# Designing a minibinder around a phenylalanine loop

A phenylalanine projects from a loop between two strands of the target, a DNA transformation protein from an unclassified Bosea. The starting design, a helical minibinder of 94 residues, sat around its ring. All structures and binding outcomes described here were computed, and none came from an assay.

Target sequence: MEVAALEDVFAPLGPVQIRRMFGGRGIYADGLMFALEIGGVIYLKTCEANRSAFRESGSEPFRYVSRGAERETSYWRLPDNALDDPDILAGWVTLARQAATTTATVRRRGSLARKLPR

Starting binder: QFAKEVLEDLLESMDPEDREEYMKKYDEAEEETGISLDALAIILWEIAKDLLGLDEPPKIMENFESEEAAKKFLRLQAAFLRDILAPDYEEENQ

A model of the two together, with the target as the first chain:
């Protein structure tokens, strides 16, 4: 997928930054990655609290194989109808940005606890 | 030090055998190139290739303005891969 096409998808939803990564692109808001693009497919970050909504929509996680076992990631495919309707897209992106914020908060707590010497 | 810290942080999310294999590849790449940032880039690409099932070379083949720009880019690659590999909650120590 062209970078301009990705920019067009997300531009109505607020400022995003798209960065080239090995194997694809990362889509960031407020310094946090909330989506990625691999092979023309957009995946949105999920968390335990909102993952069921993606599953019920018929979405599927990005999967990889490690040592002969398939593993699921926290990134789930953007539901097919979202690209046809900006309001539907905005709803899914809101969930993804919430997941990114939740993950960052947990990591900040752990990092802060480890990095505060007396 | 920078390169190893970035790589070790990423590899914590992997099985011990995979961690050992990638670290060995890093040591070999550092010995061959003499440059730890080049070695890190090579290993991060290998991890991305293995994780994402890719057969193509990296799409990012650019010169960096500075060592600082290269470090920033490599941190982003490592964070990208770690985010894919790690669960979305903090693990409890058990």
């Amino acid at each position: 997928m062209e970078v301009a096409a990705l920019e067009d998808v997300f531009a109505p939803l607020g400022p995003v930054q798209i960065r080239r990564m090995f194997g694809g692109r990362g889509i960031y808001a407020d310094g946090l990655m909330f989506a990625l693009e691999i092979g023309g497919v957009i995946y949105l970050k999920t968390c335990e609290a909102n993952r069921s909504a993606f599953r019920e929509s018929g979405s599927e996680p990005f999967r990889y194989v490690s040592r002969g076992a398939e593993r699921e990631t926290s990134y789930w495919r953007l539901p097919d109808n979202a690209l046809d309707d900006p309001d539907i897209l905005a709803g899914w992106v809101t969930l993804a940005r919430q997941a990114a914020t939740t993950t960052a908060t947990v990591r900040r707590r752990g990092s802060l606890a480890r990095k505060l010497p007396r | 030090q920078f390169a190893k810290e970035v790589l070790e942080d990423l590899l914590e999310s992997m099985d011990p055998e995979d961690r050992e294999e990638y670290m060995k590849k890093y040591d070999e790449a550092e010995e061959e190139t003499g440059i730890s940032l080049d070695a890190l880039a090579i290993i991060l690409w290998e991890i991305a290739k293995d994780l994402l099932g890719l057969d193509e070379p990296p799409k990012i083949m650019e010169n960096f303005e500075s060592e600082e720009a290269a470090k920033k880019f490599l941190r982003l690659q490592a964070a990208f891969l770690r985010d894919i590999l790690a669960p979305d909650y903090e693990e409890e120590n058990q």

That phenylalanine, target F22, met binder L44, W45 and A48 from helix 3, P58 from the following loop, and F73 and Q77 from helix 4. Binder F80 lay on the target's strands, while acidic side chains paired with target K45, R51 and R67. Each mutant was made from and compared with the reference, the best design up to that point.

## The strand surface and its borders

When K59→E and L76→Q were put into the binder, predicted affinity for the target held. Loop position 59 had no steady contact with either charge. On helix 4, leucine had rested on target M21, whereas glutamine only grazed M21 and R19, and binder I60 lost target R20. These contacts appeared dispensable, and the reference was unchanged.

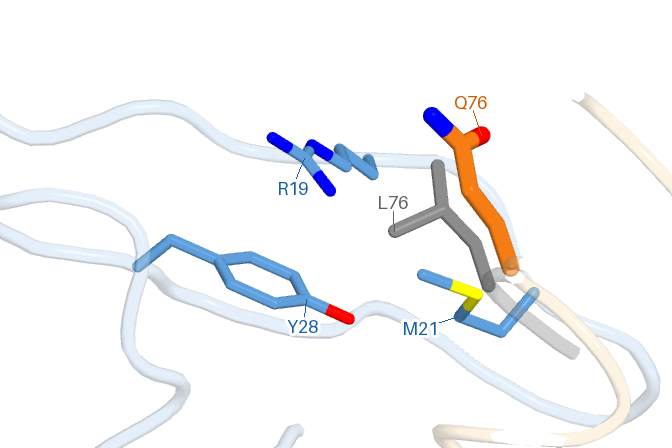
L76→Q beside target R19, M21 and Y28, with the old side chain gray, the new one orange and target residues blue. Each close-up shows one of several predicted models, with close polar atoms joined by dashes; only those that persist from model to model count as bonds in the text.

According to the prediction, L51→F, I60→Y and F80→L made the binder no better or worse at holding the target. On helix 3, F51 kept the contact with target Y64, and in the loop Y60 hydrogen-bonded to the backbone of target M21. L80 retained target M21 and M33 but exchanged L36 for Y28 as the binder shifted. Gains and losses may have balanced, and the swaps were not kept.

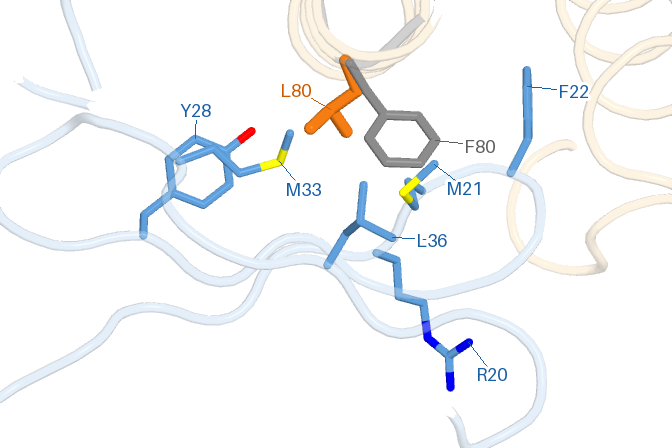
F80→L among target M21, Y28, M33 and L36.

As for L51→D and D83→S, the modelled binder ended up binding far worse and could not be placed reliably. In the reference, L51 had lain against target Y64, while D83 on helix 4 formed a salt bridge with target K45 and a hydrogen bond to target Y75. A carboxylate plausibly made a poor substitute for leucine beside an aromatic ring, although this mutant could not separate the swaps.

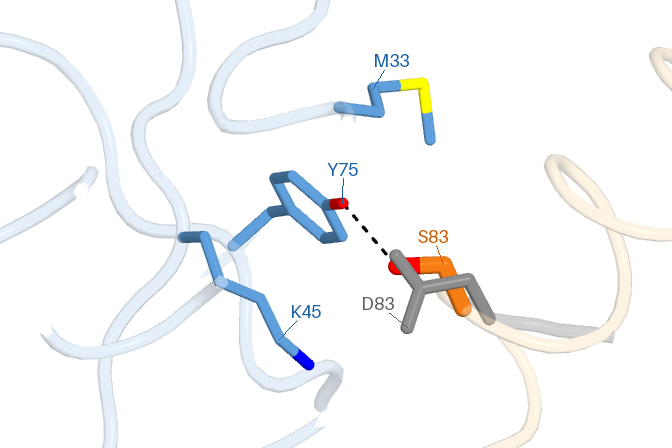
D83→S with target M33, K45 and Y75.

## The arginine rim and the central patch

With E17→W and R82→W in the binder, computed affinity rose. On helix 2, W17 still lay against target R67 but gave up the salt bridge. On helix 4, R82 had placed a positive charge near target R107, whereas tryptophan settled against R107, L112 and A113. Binder D9 also reached target L112, and the backbone of binder A86 hydrogen-bonded to target R107. Exchanging repulsion for a broad aromatic surface was the likelier source of the gain, though it was not tested alone. This mutant became the reference.

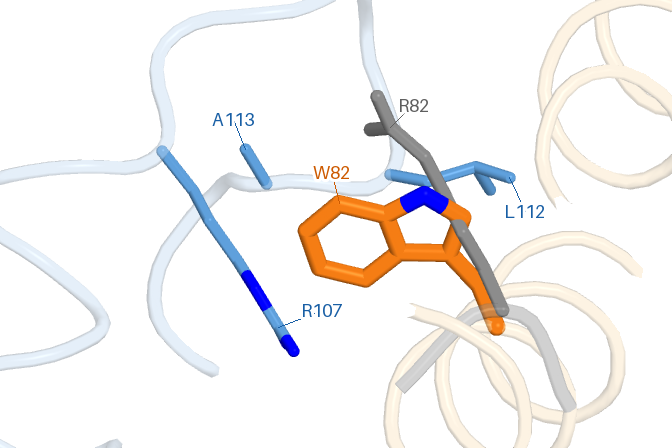
R82→W with target R107, L112 and A113.

The prediction was that L44→A and E90→R made the binder worse at holding the target. Alanine on helix 3 still touched target F22, and position 90 on helix 5 had no lasting partner before or after. The contacts therefore left the decline unexplained, although alanine may have enclosed the ring less fully.

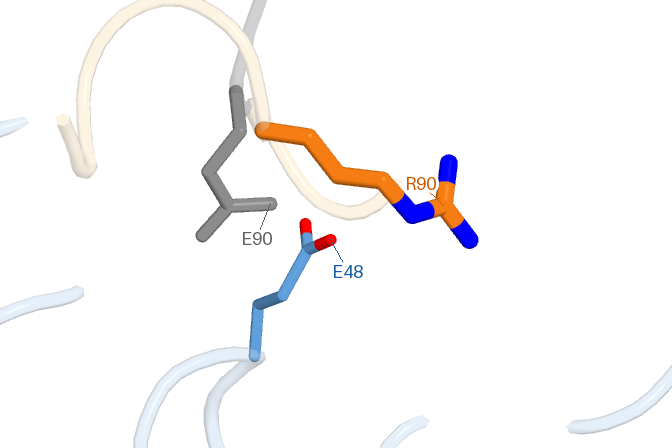
E90→R and target E48.

With D18→F, I60→Q and D88→G, the binder ended up with far worse predicted binding. On helix 2, D18 had hydrogen-bonded to target S66 and leaned on R67. Binder I60 had brushed target F22, and D88 on helix 5 had paired with target R51. None of the replacements kept a steady contact, and backbone hydrogen bonds to target R107 also vanished, suggesting an accumulation of losses.

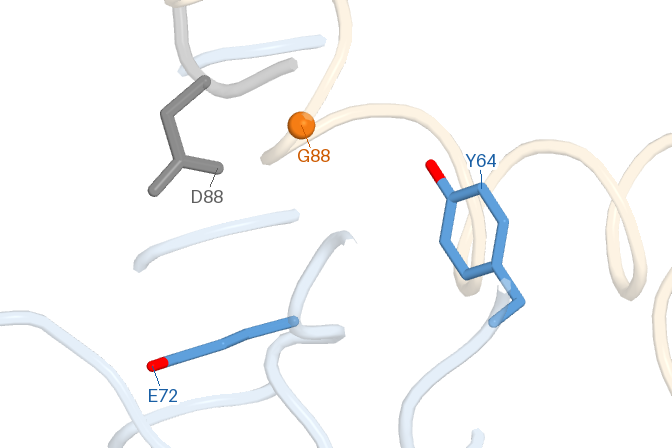
D88→G with target Y64 and E72, the old binder superimposed on the new pose.

When D18→Y, F80→V and D83→M were introduced, predicted affinity fell steeply. Y18 lost the hydrogen bond to target S66 and only skimmed R71. V80 kept target M21 and M33 but no longer reached G26 or L36. M83 lay on target Y28 and M33 without the aspartate's salt bridges, and the binder shifted. A short, branched valine probably covered the strands poorly, but its share of the loss was unknown.

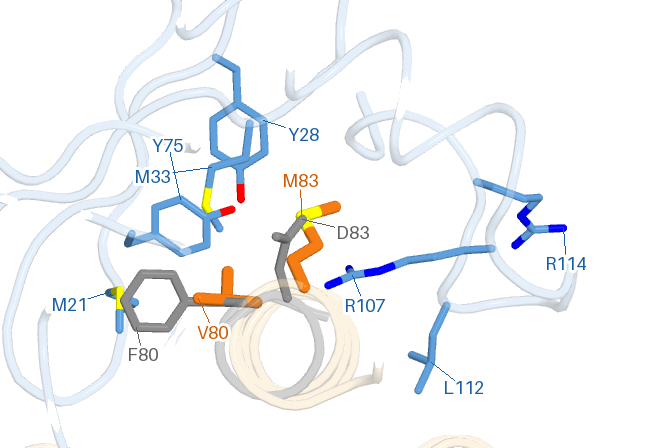
D83→M and F80→V with target M21, Y28, M33, Y75 and R107.

In the model, L10→H and F73→L made the binder far worse at holding the target, leaving no trustworthy arrangement of the complex. L10 on helix 1 had only grazed target L112, while F73 on helix 4 had met target F22. Losing an aromatic partner for that ring could have mattered, as could disturbing the binder's own packing with a polar histidine.

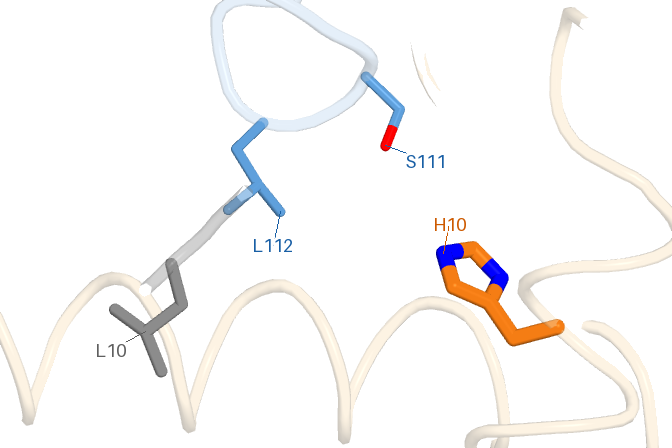
L10→H near target S111 and L112, the mutant superimposed on the earlier pose.

## Helices 3 and 4 and the target's C-terminal segment

As for L51→Q, R75→L and A79→F, the binder was predicted to end up binding far worse. Helix 4 seemed to benefit locally: L75 removed a like charge near target R114 and met K115 and L116, while F79 covered target L112, A113 and L116. However, Q51 gave up the leucine's close fit against target F62 and Y64, binder L52 lost target G23 and I38, and binder L76 left target M21. The added peripheral packing apparently could not repay these losses.

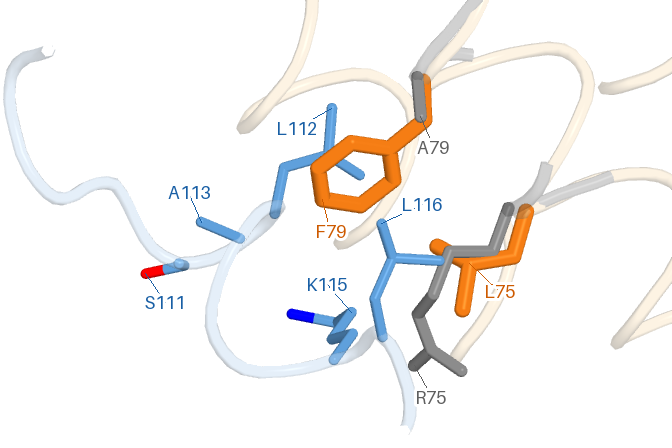
R75→L and A79→F with target L112, A113, K115 and L116.

Once L54→A, A79→P and A86→V were in the binder, computed affinity dropped sharply, and no dependable complex emerged. In the binder's loops, L54 had touched target G23 and the A86 backbone had bonded to target R107. A79 had lightly met target L112 from within helix 4, where proline, lacking an amide hydrogen, could have distorted the helix.

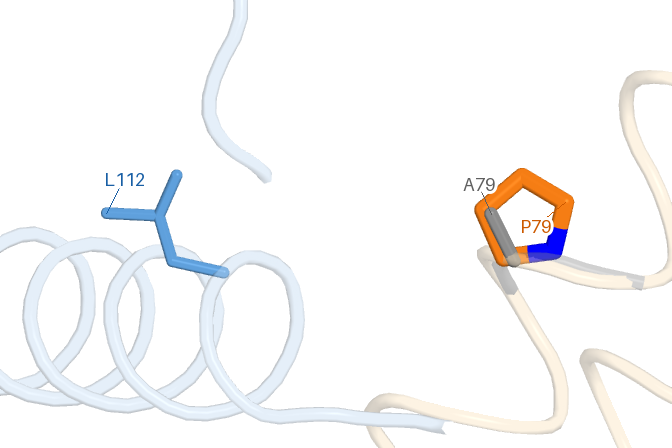
A79→P beside target L112.

According to the prediction, L52→Q, W82→Y and P87→G weakened the binder's hold on the target. Q52 on helix 3 gained a hydrogen bond to the backbone of target G39 but lost F62. Y82 kept target R107 and L112 without reaching A113. In the loop, G87 preserved its backbone bond to target R107, although neighbouring A86 did not. Reduced nonpolar coverage was one reasonable explanation.

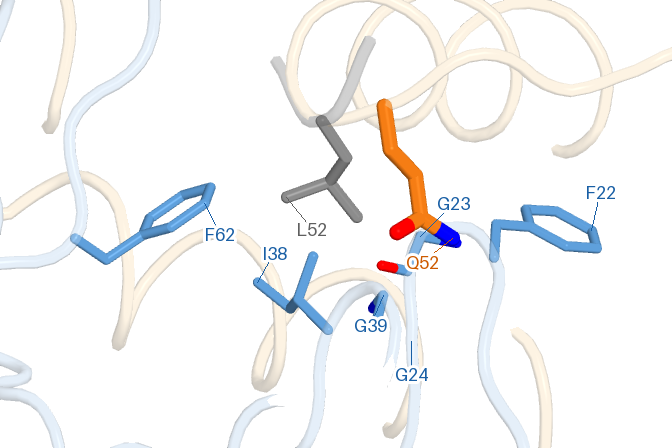
L52→Q among target G23, I38, G39 and F62.

With R75→P and E92→Q, the modelled binder ended up binding worse. Position 92 on helix 5 had no stable contact in either form. Proline removed the like charge near target R114 but scarcely reached K115 and L116. Further along helix 4, F80 lost target G26 and W82 lost target A113, as might follow if proline had strained the helix.

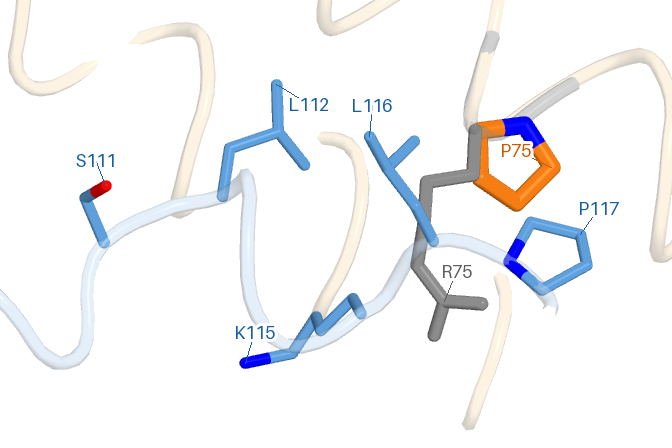
R75→P with target L112, K115, L116 and P117.

## The target's tyrosines and the charged loop

When W17→E, L51→F and D83→S were put into the binder, predicted affinity increased. The restored E17 made a backbone hydrogen bond to target R67, and binder E21 gained a salt bridge to the same arginine. F51 set its ring against target Y64, though it lacked the leucine's contact with F62. S83 surrendered salt bridges to target K45 and R107 and kept only glancing contacts.

Aspartate at binder position 83 was thus dispensable here, which cast suspicion on L51→D in the earlier mutant containing D83→S. No single swap could be credited, and all three passed into the new reference.

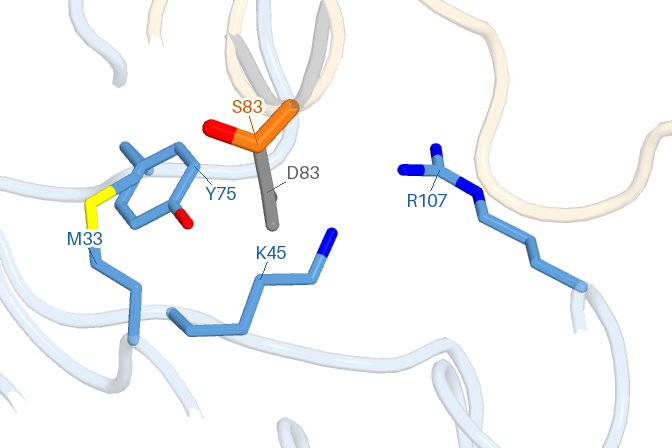
D83→S with target M33, K45, Y75 and R107.

By the prediction, D15→A and L85→K made the binder far worse at holding the target, and its placement became uncertain. D15, in a loop, had formed a salt bridge with target R71, and L85 on helix 4 had rested on target Y64. Alanine cannot supply that charge and lysine is ill suited to nonpolar packing, so either swap might have contributed.

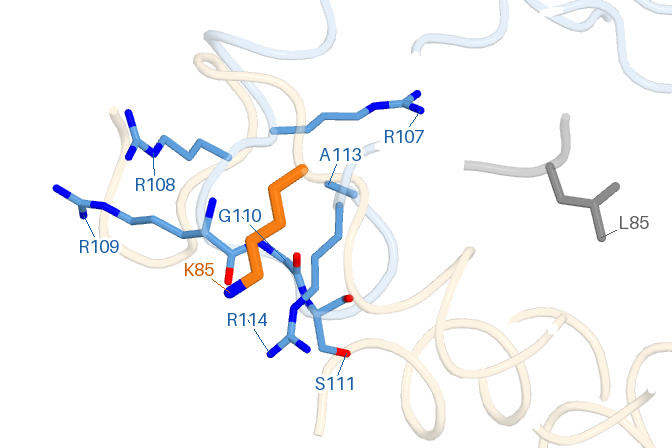
L85→K near target R107, R108, R109 and R114, the mutant superimposed on the earlier pose.

## The phenylalanine pocket and its flanks

As for P58→W, I60→D and F80→I, the binder ended up with weaker computed binding. In the loop, W58 maintained contact with target F22, but D60 lost it. I80 touched target M21 and M33 while relinquishing R25, G26 and L36. This narrower footprint resembled that of valine, again suggesting that branching close to the backbone suited the position poorly.

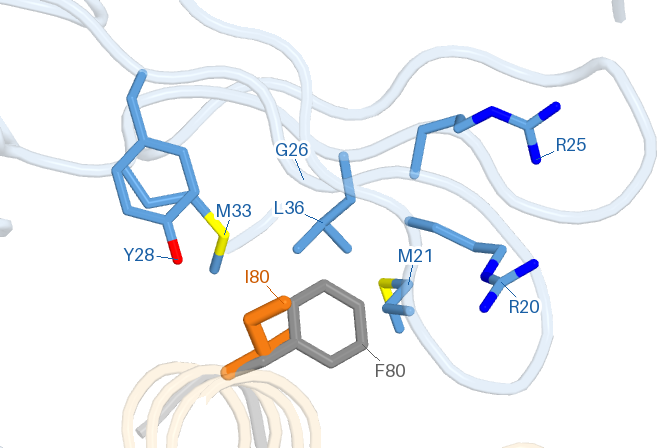
F80→I among target M21, R25, G26, M33 and L36.

With Q1→G, W45→H and D88→A in place, predicted affinity rose. The binder's first residue had no steady contact either way, H45 only brushed target F22 where tryptophan had pressed against it, and A88 abandoned salt bridges to target K45 and R51. These local changes did not explain the gain. Binder L54, however, moved from target G23 onto F22, G24 and I38, so the smaller histidine may have let the loop settle differently. This mutant became the reference.

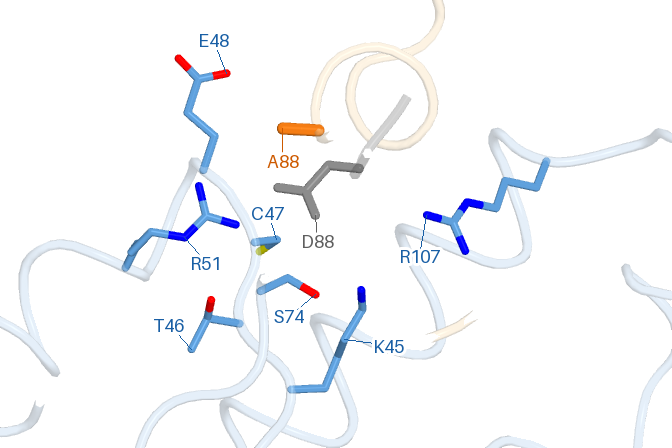
D88→A with target K45, R51 and S74.

The model indicated that K72→R, R75→Y and F80→Y, all on helix 4, made the binder far worse at holding the target. R72 grazed target P117 as lysine had. Y75 spread along the target's C-terminal segment, hydrogen-bonding to the backbone at L112 and K115. Yet Y80 lost target G26, binder L54 lost target G24 and I38, and binder E56 lost its backbone bond with target F22. Either the hydroxyl at position 80 or the bulk at 75 may have unsettled the central contacts.

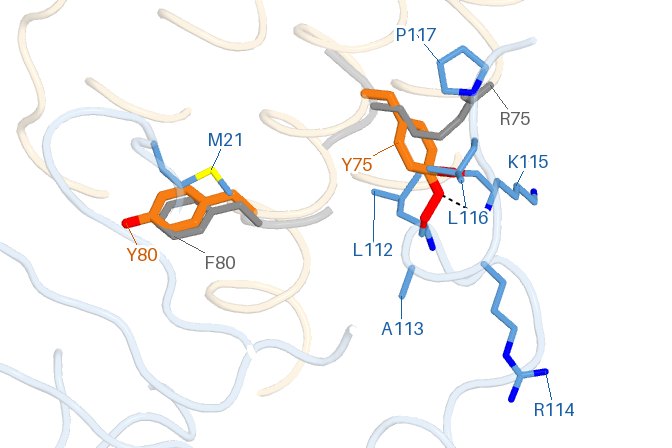
F80→Y and R75→Y with target M21, L112, K115, L116 and P117.

As for L10→F, A48→S and L81→E, the modelled binder ended up binding far worse, with no credible position on the target. L10 had skimmed target L112, while A48 on helix 3 and L81 on helix 4 had both lain against target F22. A hydroxyl and a charge probably made that pocket less hospitable, although the larger residue on helix 1 could not be excluded.

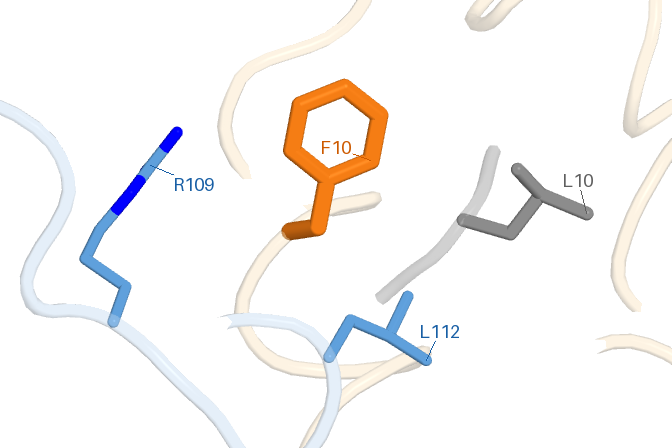
L10→F near target R109 and L112, the mutant superimposed on the earlier pose.

## The interface as a whole

The best design was the mutant that added Q1→G, W45→H and D88→A to the inherited L51→F, R82→W and D83→S, with position 17 back at glutamate. It was predicted to bind far better than the start, through a confidently modelled interface.

Final binder: GFAKEVLEDLLESMDPEDREEYMKKYDEAEEETGISLDALAIILHEIAKDFLGLDEPPKIMENFESEEAAKKFLRLQAAFLWSILAPAYEEENQ

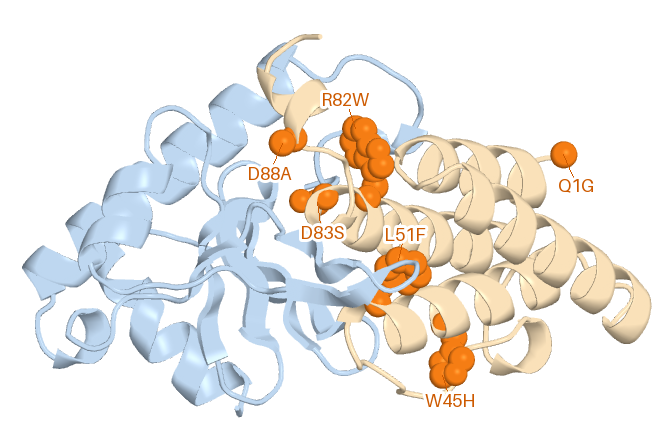
The final complex, with the target pale blue, the binder pale orange and side chains that differ from the start as orange spheres.

Because no swap was tested alone, preferences at individual positions remained inferences. The predictions favored a largely nonpolar enclosure for target F22, built from binder L44, A48, L54, Q77, F80 and L81, with a backbone hydrogen bond from E56. Phenylalanine suited binder position 80, over target M21 and M33. Leucine was tolerated there in one combination, whereas valine, isoleucine and tyrosine appeared only in poorer mutants.

Around this centre, the predictions favored hydrophobic residues at binder positions 51, 52 and 85 against target F62 and Y64, and tryptophan at 82 across target R107, L112 and A113. Serine sufficed at 83, ultimately hydrogen-bonding to target Y75, while binder I84 covered the adjacent strands. Acidic residues at binder positions 15, 17, 18 and 21 complemented target R67 and R71. The predictions disfavored combinations that put proline within helix 4, made binder positions 48, 51, 52, 81 or 85 polar, or gained contact with the target's C-terminal segment at the expense of the surface around its F22.